Interviewer: The starting design is a 64-residue minibinder: VSQAELDNPDALHLPDLDPADRELRDEVRPEFYRDWYRANDSRAVSYEETMRAFLARLRAALRQ

Its target is a phosphoribosyltransferase domain-containing protein: MQDKFSCILVDWNYAYDLCKDVRDEIKGAGFKPEVIVGVARGGWYLARVLCDFFLLKDLLSLKMEHWGVTATITGTAELKYGFDDAARAKLKDTRVLIADDITDTGESIKLVVDYIKSMGAKEVRTATLQHKTSSPFIPDFYGELMKEWKWVVYIWSIQEDMMDLLGRVIANSELSIEEIKAAMDDEFDFYVPYHLLNEVLGNMEYHGKIKSKEKKGKVVWVLG

Here is the predicted structure of the unmutated complex.
Amino acid sequence: MQDKFSCILVDWNYAYDLCKDVRDEIKGAGFKPEVIVGVARGGWYLARVLCDFFLLKDLLSLKMEHWGVTATITGTAELKYGFDDAARAKLKDTRVLIADDITDTGESIKLVVDYIKSMGAKEVRTATLQHKTSSPFIPDFYGELMKEWKWVVYIWSIQEDMMDLLGRVIANSELSIEEIKAAMDDEFDFYVPYHLLNEVLGNMEYHGKIKSKEKKGKVVWVLG
Amino acid sequence: VSQAELDNPDALHLPDLDPADRELRDEVRPEFYRDWYRANDSRAVSYEETMRAFLARLRAALRQ
Repeated sequence: MQDKFSCILVDWNYAYDLCKDVRDEIKGAGFKPEVIVGVARGGWYLARVLCDFFLLKDLLSLKMEHWGVTATITGTAELKYGFDDAARAKLKDTRVLIADDITDTGESIKLVVDYIKSMGAKEVRTATLQHKTSSPFIPDFYGELMKEWKWVVYIWSIQEDMMDLLGRVIANSELSIEEIKAAMDDEFDFYVPYHLLNEVLGNMEYHGKIKSKEKKGKVVWVLG
Repeated sequence: VSQAELDNPDALHLPDLDPADRELRDEVRPEFYRDWYRANDSRAVSYEETMRAFLARLRAALRQ
């Protein structure tokens, strides 16, 4: 039995609404962050916007990398590049908010929590734009609970995600933009506005990932 | 959720919602935005086209 699979588009308006909901949850809990840490790259948008909402100048970023199983105890990973002394000083005895885009499994954000605590933070809380119920890690704050698993296409990562999805729907075919939109809707329950799809197609062609050609007076797209 | 609420994305950012209303928002918001994108796509004019049209009108007025 195969699980159903759908996509949703989170554009700038949707994303900003999520940020406001996260802000309201943080305020409602009485948590007053002093430093925000954005988990690269997905957490950068929420982290940046929350810094603005809370009038914070201290925004740090770090990225998790997973390395060899022989050095891990069941899913443990290490940071490839840690914080320097100046960044660590900002975290000691402070209230730290860690931001990421979504908890799908929560592995990266959990490791970041442990890392920040190890540097002597006074309090560490977590926030995401969305939280999937499939994740065993539950952030302290999130803008939206997702009970169904969906592939979330955030507008700031639409190029990366669409490169994958275009590969799936175009495959060995020659499709017009209208046929691509219909396939995205039919295969993934995913509506992509024409202006975004045009922009993505043009960018993928510029990078040599797909090609356009004319067929019977119509532009069609093929993988490249 | 009414159709009018589904047509207005600002209606879904509602501070101070109780837990049941937050749960409903989370259930409907993905579909609300998908339907909003669909409903507004046929009327969407790209920023580039809009700006070019504005610049053309401005240039015409300045030649007077």

How does the binder sit?

Designer: Every structure and outcome here is a prediction from a modelled interface, with nothing measured. The binder's second helix lies across a largely acidic surface. Its Arg22, Arg25 and Arg29 pair with target carboxylates, while Tyr33 and Tyr37 rest against the target's stretch from Leu9 to Tyr14. Just beyond the helix, binder Asp41 meets the target loop around Pro193.

Interviewer: The first trial puts isoleucine in place of the binder's Leu14, a loop residue with no lasting target contact. Does that sacrifice binding strength?

Designer: No, predicted strength is about the same. Isoleucine also stays clear of the target, which probably explains why. The starting design remains the incumbent, the best so far and the basis for the next change.

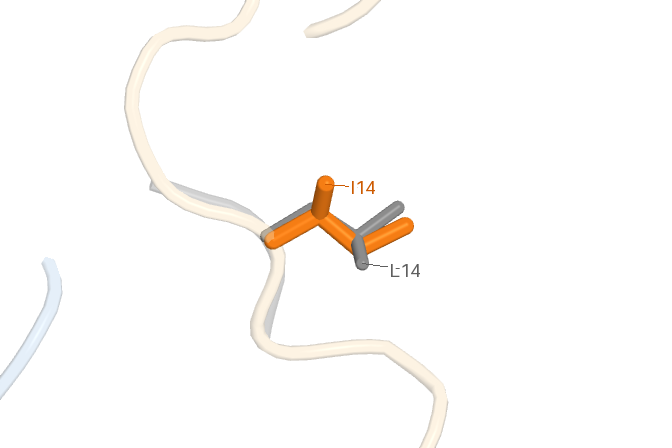
Isoleucine in place of Leu14, with the old side chain gray and the new orange; target residues, blue in close-ups, are too distant to appear. In every panel, a dashed line is a polar contact in that particular model; the text follows the consensus of the predictions, so the two can differ.

Interviewer: Binder Tyr33, in the second helix, lies against target Asn13 and Tyr14 and hydrogen-bonds to Asp17. Does phenylalanine in its place make a better or a worse binder?

Designer: A far worse one in the prediction, with no reliable pose. Only the hydroxyl is removed, so this design may depend on its bond to Asp17. The change is dropped.

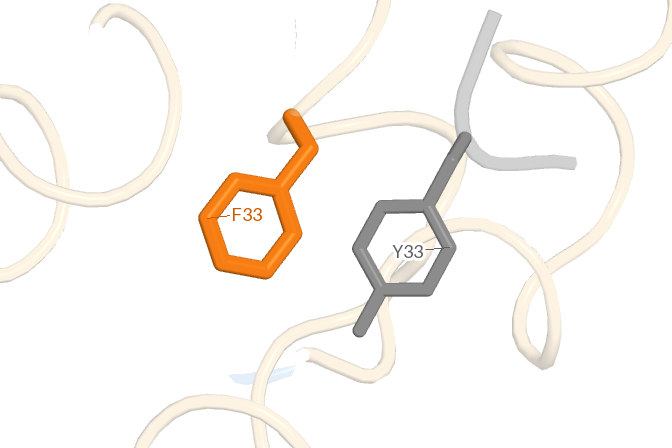
Phenylalanine in place of Tyr33, with the old binder overlaid on the new pose and no target residue nearby.

Interviewer: Binder Asp41 forms a salt bridge with target Lys181, hydrogen-bonds to Tyr191 and the Tyr194 backbone, and touches Pro193. What follows from valine in its place?

Designer: Decline, predicted to be large. No convincing bound arrangement emerges. Valine's side chain offers neither charge nor hydrogen bonds, which suggests a polar anchor is lost. Aspartate stays.

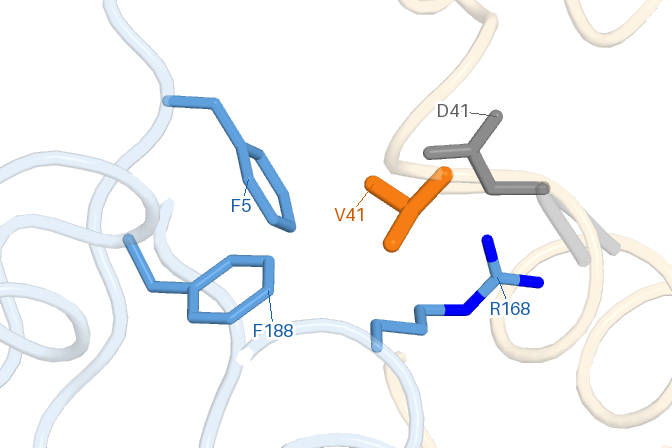
Valine in place of Asp41, binders overlaid, with target Phe5, Arg168 and Phe188.

Interviewer: Next, the second helix takes phenylalanine in place of Arg29, isoleucine in place of Tyr33 and arginine in place of Tyr37. What do the originals touch, and how would you characterise the effect?

Designer: On the target, Arg29 reaches Asp21 and Glu144 through salt bridges, and also meets Tyr14 and the Gly143 backbone. Binder Tyr33 has the contacts just described, and Tyr37 hydrogen-bonds to target Leu9 and Asp11 while leaning on Tyr191. The effect is strongly unfavourable: predicted binding suffers and the placement becomes uncertain. This trial cannot assign blame among the changes, and the set is discarded.

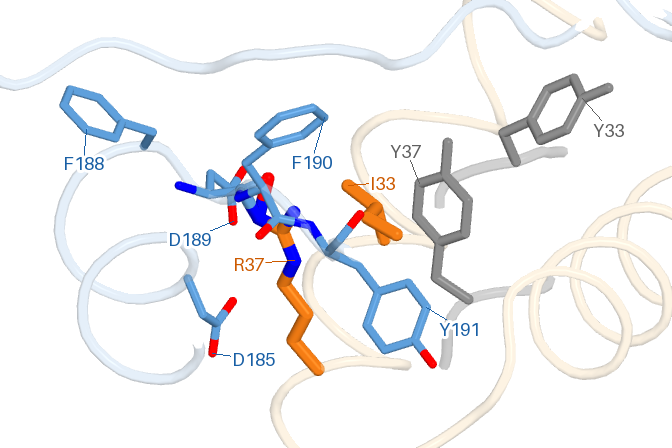
Arginine in place of Tyr37 and isoleucine in place of Tyr33, binders overlaid, with target Asp185, Asp189 and Tyr191.

Interviewer: Does phenylalanine in place of the binder's salt-bridging Arg29 sacrifice strength on its own?

Designer: Yes, predicted strength falls sharply, with no dependable pose. A neutral ring is probably a poor match for target Asp21 and Glu144, where a positive charge fits. The incumbent stands.

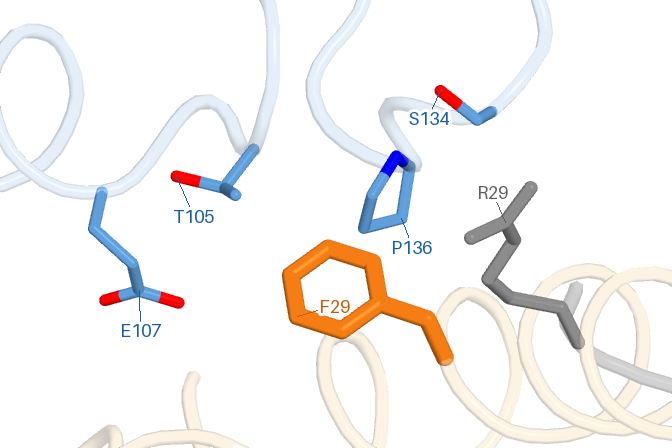
Phenylalanine in place of Arg29, binders overlaid, with target Thr105, Glu107, Ser134 and Pro136.

Interviewer: Now the binder gets glycine in place of Glu23, alanine in place of Arg34 and alanine in place of Asp41. The originals pair with target Lys147, Asp189 and Lys181, respectively. Better or worse?

Designer: Far worse, as modelled, and the binder finds no clear position. Losing those salt bridges could be responsible, and glycine may loosen the second helix, but the effects cannot be separated. None is kept.

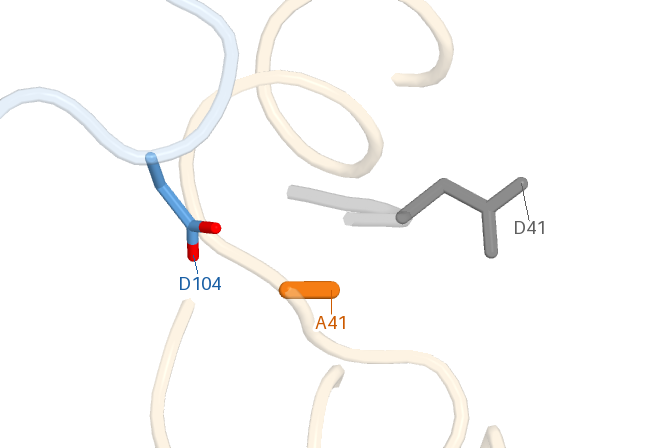
Alanine in place of Asp41, binders overlaid, with target Asp104.

Interviewer: Binder Arg38, late in the second helix, rests on target Tyr191. What is your a verdict on tryptophan in its place?

Designer: Decline, and a steep one in predicted binding. There is no trustworthy pose to explain it, though the bulky ring may fit badly beside that target loop. Arginine stays.

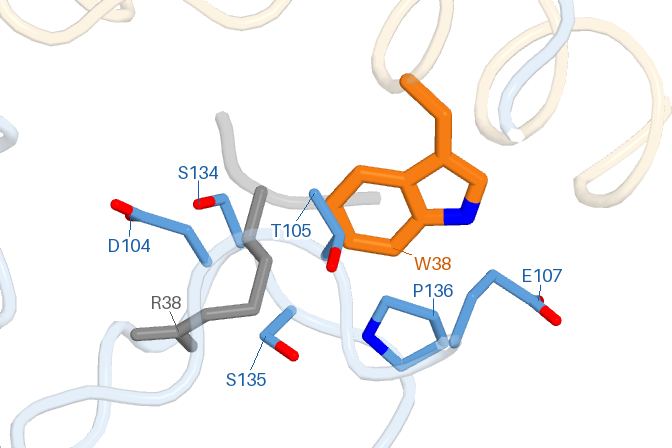
Tryptophan in place of Arg38, binders overlaid, with target Asp104, Glu107, Ser134 and Pro136.

Interviewer: Characterise arginine in place of Tyr37 alone, at the binder position touching target Leu9, Asp11 and Tyr191.

Designer: Favourable: predicted binding improves greatly, and this becomes the incumbent. Arginine keeps the hydrogen bond to the target's Leu9 backbone, lies against Tyr191 and Pro193, and forms a salt bridge with Asp11. That charge pairing is the likely gain. Elsewhere, binder Arg29 picks up target Asp17, while binder Tyr33 loses its bond to it. The earlier trio evidently concealed a useful change.

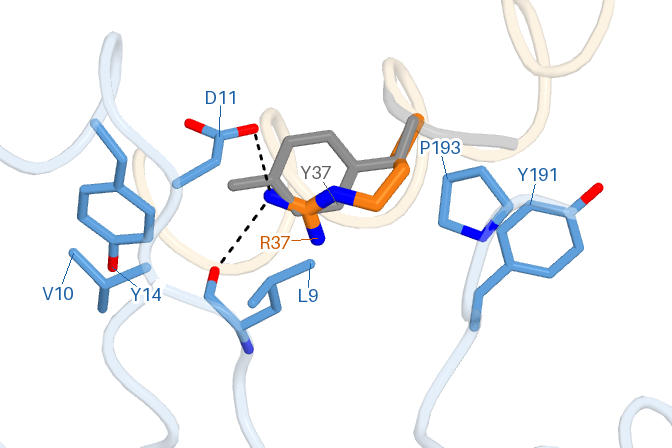
Arginine in place of Tyr37, with target Leu9, Asp11, Tyr191 and Pro193.

Interviewer: That binder now takes phenylalanine in place of Tyr33, tyrosine in place of Ala44 and proline in place of Val45. Tyr33 still rests on target Asn13 and Tyr14. In the binder's following loop, Ala44 has no stable contact and Val45 only grazes target Asn13. Is strength sacrificed?

Designer: No, predicted strength improves, and all three enter the incumbent. Phe33 keeps the ring's packing. Tyr44 hydrogen-bonds to target Asp11, Asn13 and the Trp12 backbone and touches His195, while Pro45 bonds through its backbone to target Asn13. The newly engaged loop plausibly helps, though no change is isolated. Phenylalanine may be tolerated this time because the hydroxyl's bond to target Asp17 is already gone.

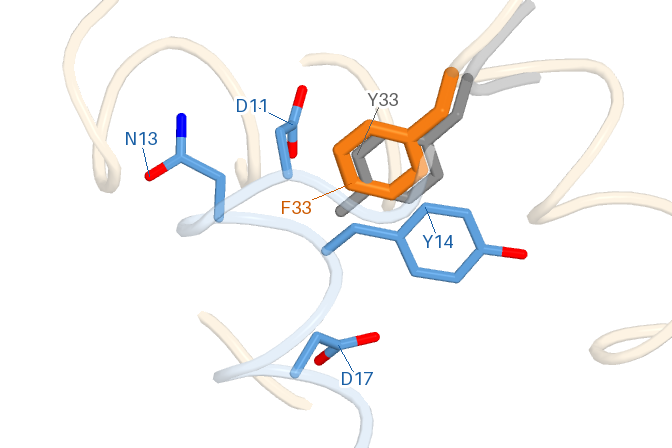
Phenylalanine in place of Tyr33, with target Asp11, Asn13, Tyr14 and Asp17.

Interviewer: Ser46, in the same binder loop, just brushes target Asn13. Is the binder better or worse with histidine in its place?

Designer: Much worse, by prediction, with no settled pose, so serine stays. Its slight contact does not explain a loss that large.

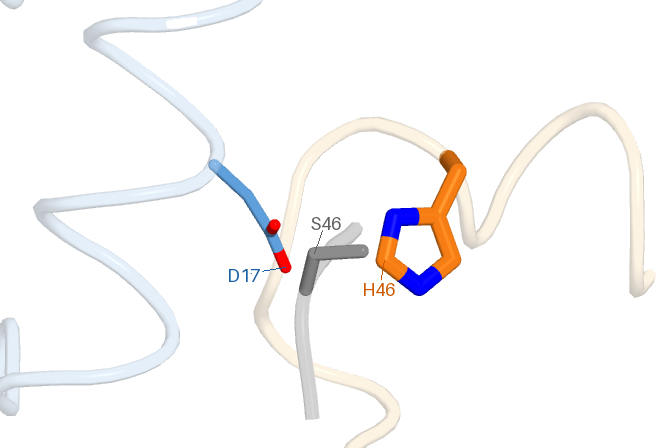
Histidine in place of Ser46, binders overlaid, with target Asp17.

Interviewer: Give me a verdict on lysine in place of the binder's Phe33, whose ring lies on target Asn13 and Tyr14.

Designer: Decline. The computed loss is large and the docking uncertain. Despite the acids nearby, this spot seems to prefer a broad ring to a flexible charged chain. Phenylalanine is retained.

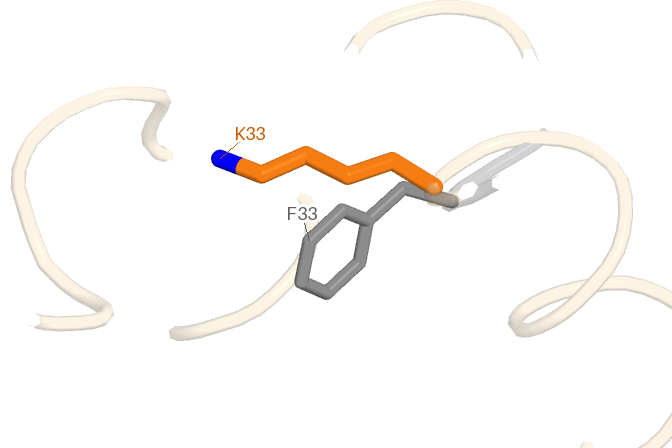
Lysine in place of Phe33, binders overlaid, with no target residue close enough to show.

Interviewer: Next come lysine in place of Leu14, valine in place of Phe33 and methionine in place of Asp41. In the incumbent, the first skims target Asp24, the second covers Asn13 and Tyr14, and the third holds Lys181 and the loop around Pro193. What is the effect?

Designer: Unfavourable: modelled binding suffers badly, leaving no credible pose, and the incumbent stands. Removing the ring and the polar anchor echoes earlier losses, but no single change can be blamed.

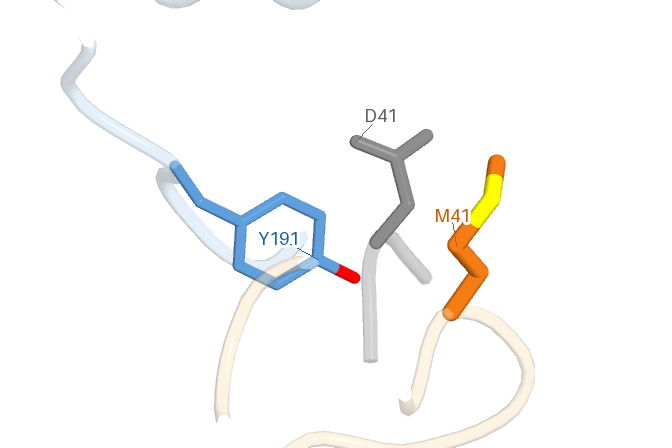
Methionine in place of Asp41, binders overlaid, with target Tyr191.

Interviewer: Binder Arg25 pairs with target Asp21 and hydrogen-bonds to the Gly143 backbone. Does proline in its place cost strength?

Designer: Yes, a great deal of predicted strength, and the binder cannot be placed with confidence. Proline removes the charge and lacks the backbone hydrogen a helix needs, so either effect could matter. Arginine stays.

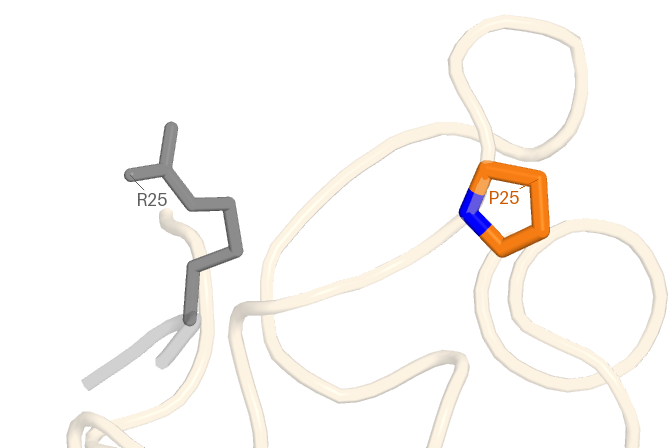
Proline in place of Arg25, binders overlaid, with no target residue in range.

Interviewer: Met51, in the binder's third helix, leans on target Asp17. Better or worse with isoleucine in its place?

Designer: Neither; predicted binding stays comparable. Isoleucine makes the same contact, so either nonpolar chain seems adequate. Binder His13 loses its hydrogen bonds to target Asp17 and Asp21 at little apparent cost. The incumbent keeps methionine.

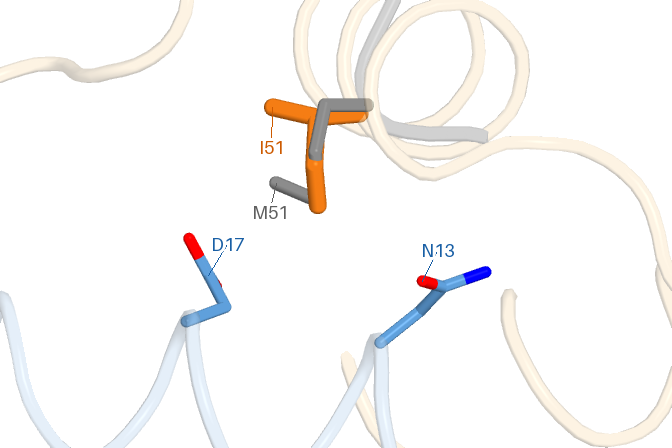
Isoleucine in place of Met51, with target Asn13 and Asp17.

Interviewer: Binder Arg29 now pairs with target Asp17, Asp21 and Glu144, besides meeting Tyr14 and the Gly143 backbone. What is the consequence of lysine in its place?

Designer: None, or nearly none, in predicted binding, so arginine remains. Lysine lets go of target Glu144 and Gly143 but keeps Tyr14 and both aspartates. Set beside the phenylalanine result, this suggests that positive charge near those aspartates is what counts.

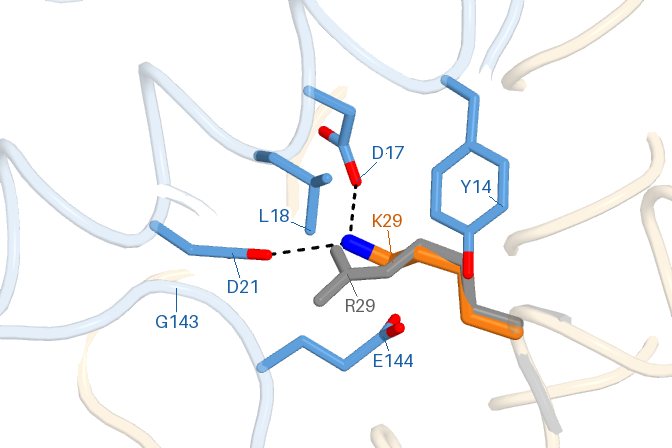
Lysine in place of Arg29, with target Tyr14, Asp17, Asp21, Gly143 and Glu144.

Interviewer: Which design is best overall?

Designer: The incumbent, with arginine in place of Tyr37, phenylalanine in place of Tyr33, tyrosine in place of Ala44 and proline in place of Val45. It is predicted to bind far better than the start, and reads: VSQAELDNPDALHLPDLDPADRELRDEVRPEFFRDWRRANDSRYPSYEETMRAFLARLRAALRQ

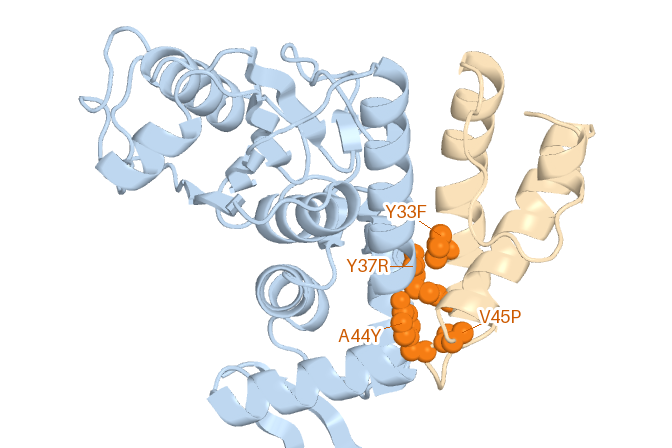
The whole final complex, with the target pale blue, the binder pale orange and side chains that differ from the start as orange spheres.

Interviewer: What does this target want from a binder?

Designer: The predictions favour a helix presenting positive charges to the target's acids: arginine at binder position 37 for Asp11, arginine or lysine at 29 for Asp17 and Asp21, and arginine at 25 for Asp21. They favour an aromatic ring at 33 against target Asn13 and Tyr14, and aspartate at 41 for target Lys181 and the nearby loop. Binder Tyr44 and Pro45 appear to extend the interface around target Asn13, though they are supported only as a group with Phe33.

Binder positions 14 and 51 tolerate isoleucine. The predictions argue against nonpolar replacements at 29 or 41, losing the ring at 33, proline at 25, tryptophan at 38 and histidine at 46. They also suggest keeping a hydroxyl at 33 for as long as it bonds to target Asp17.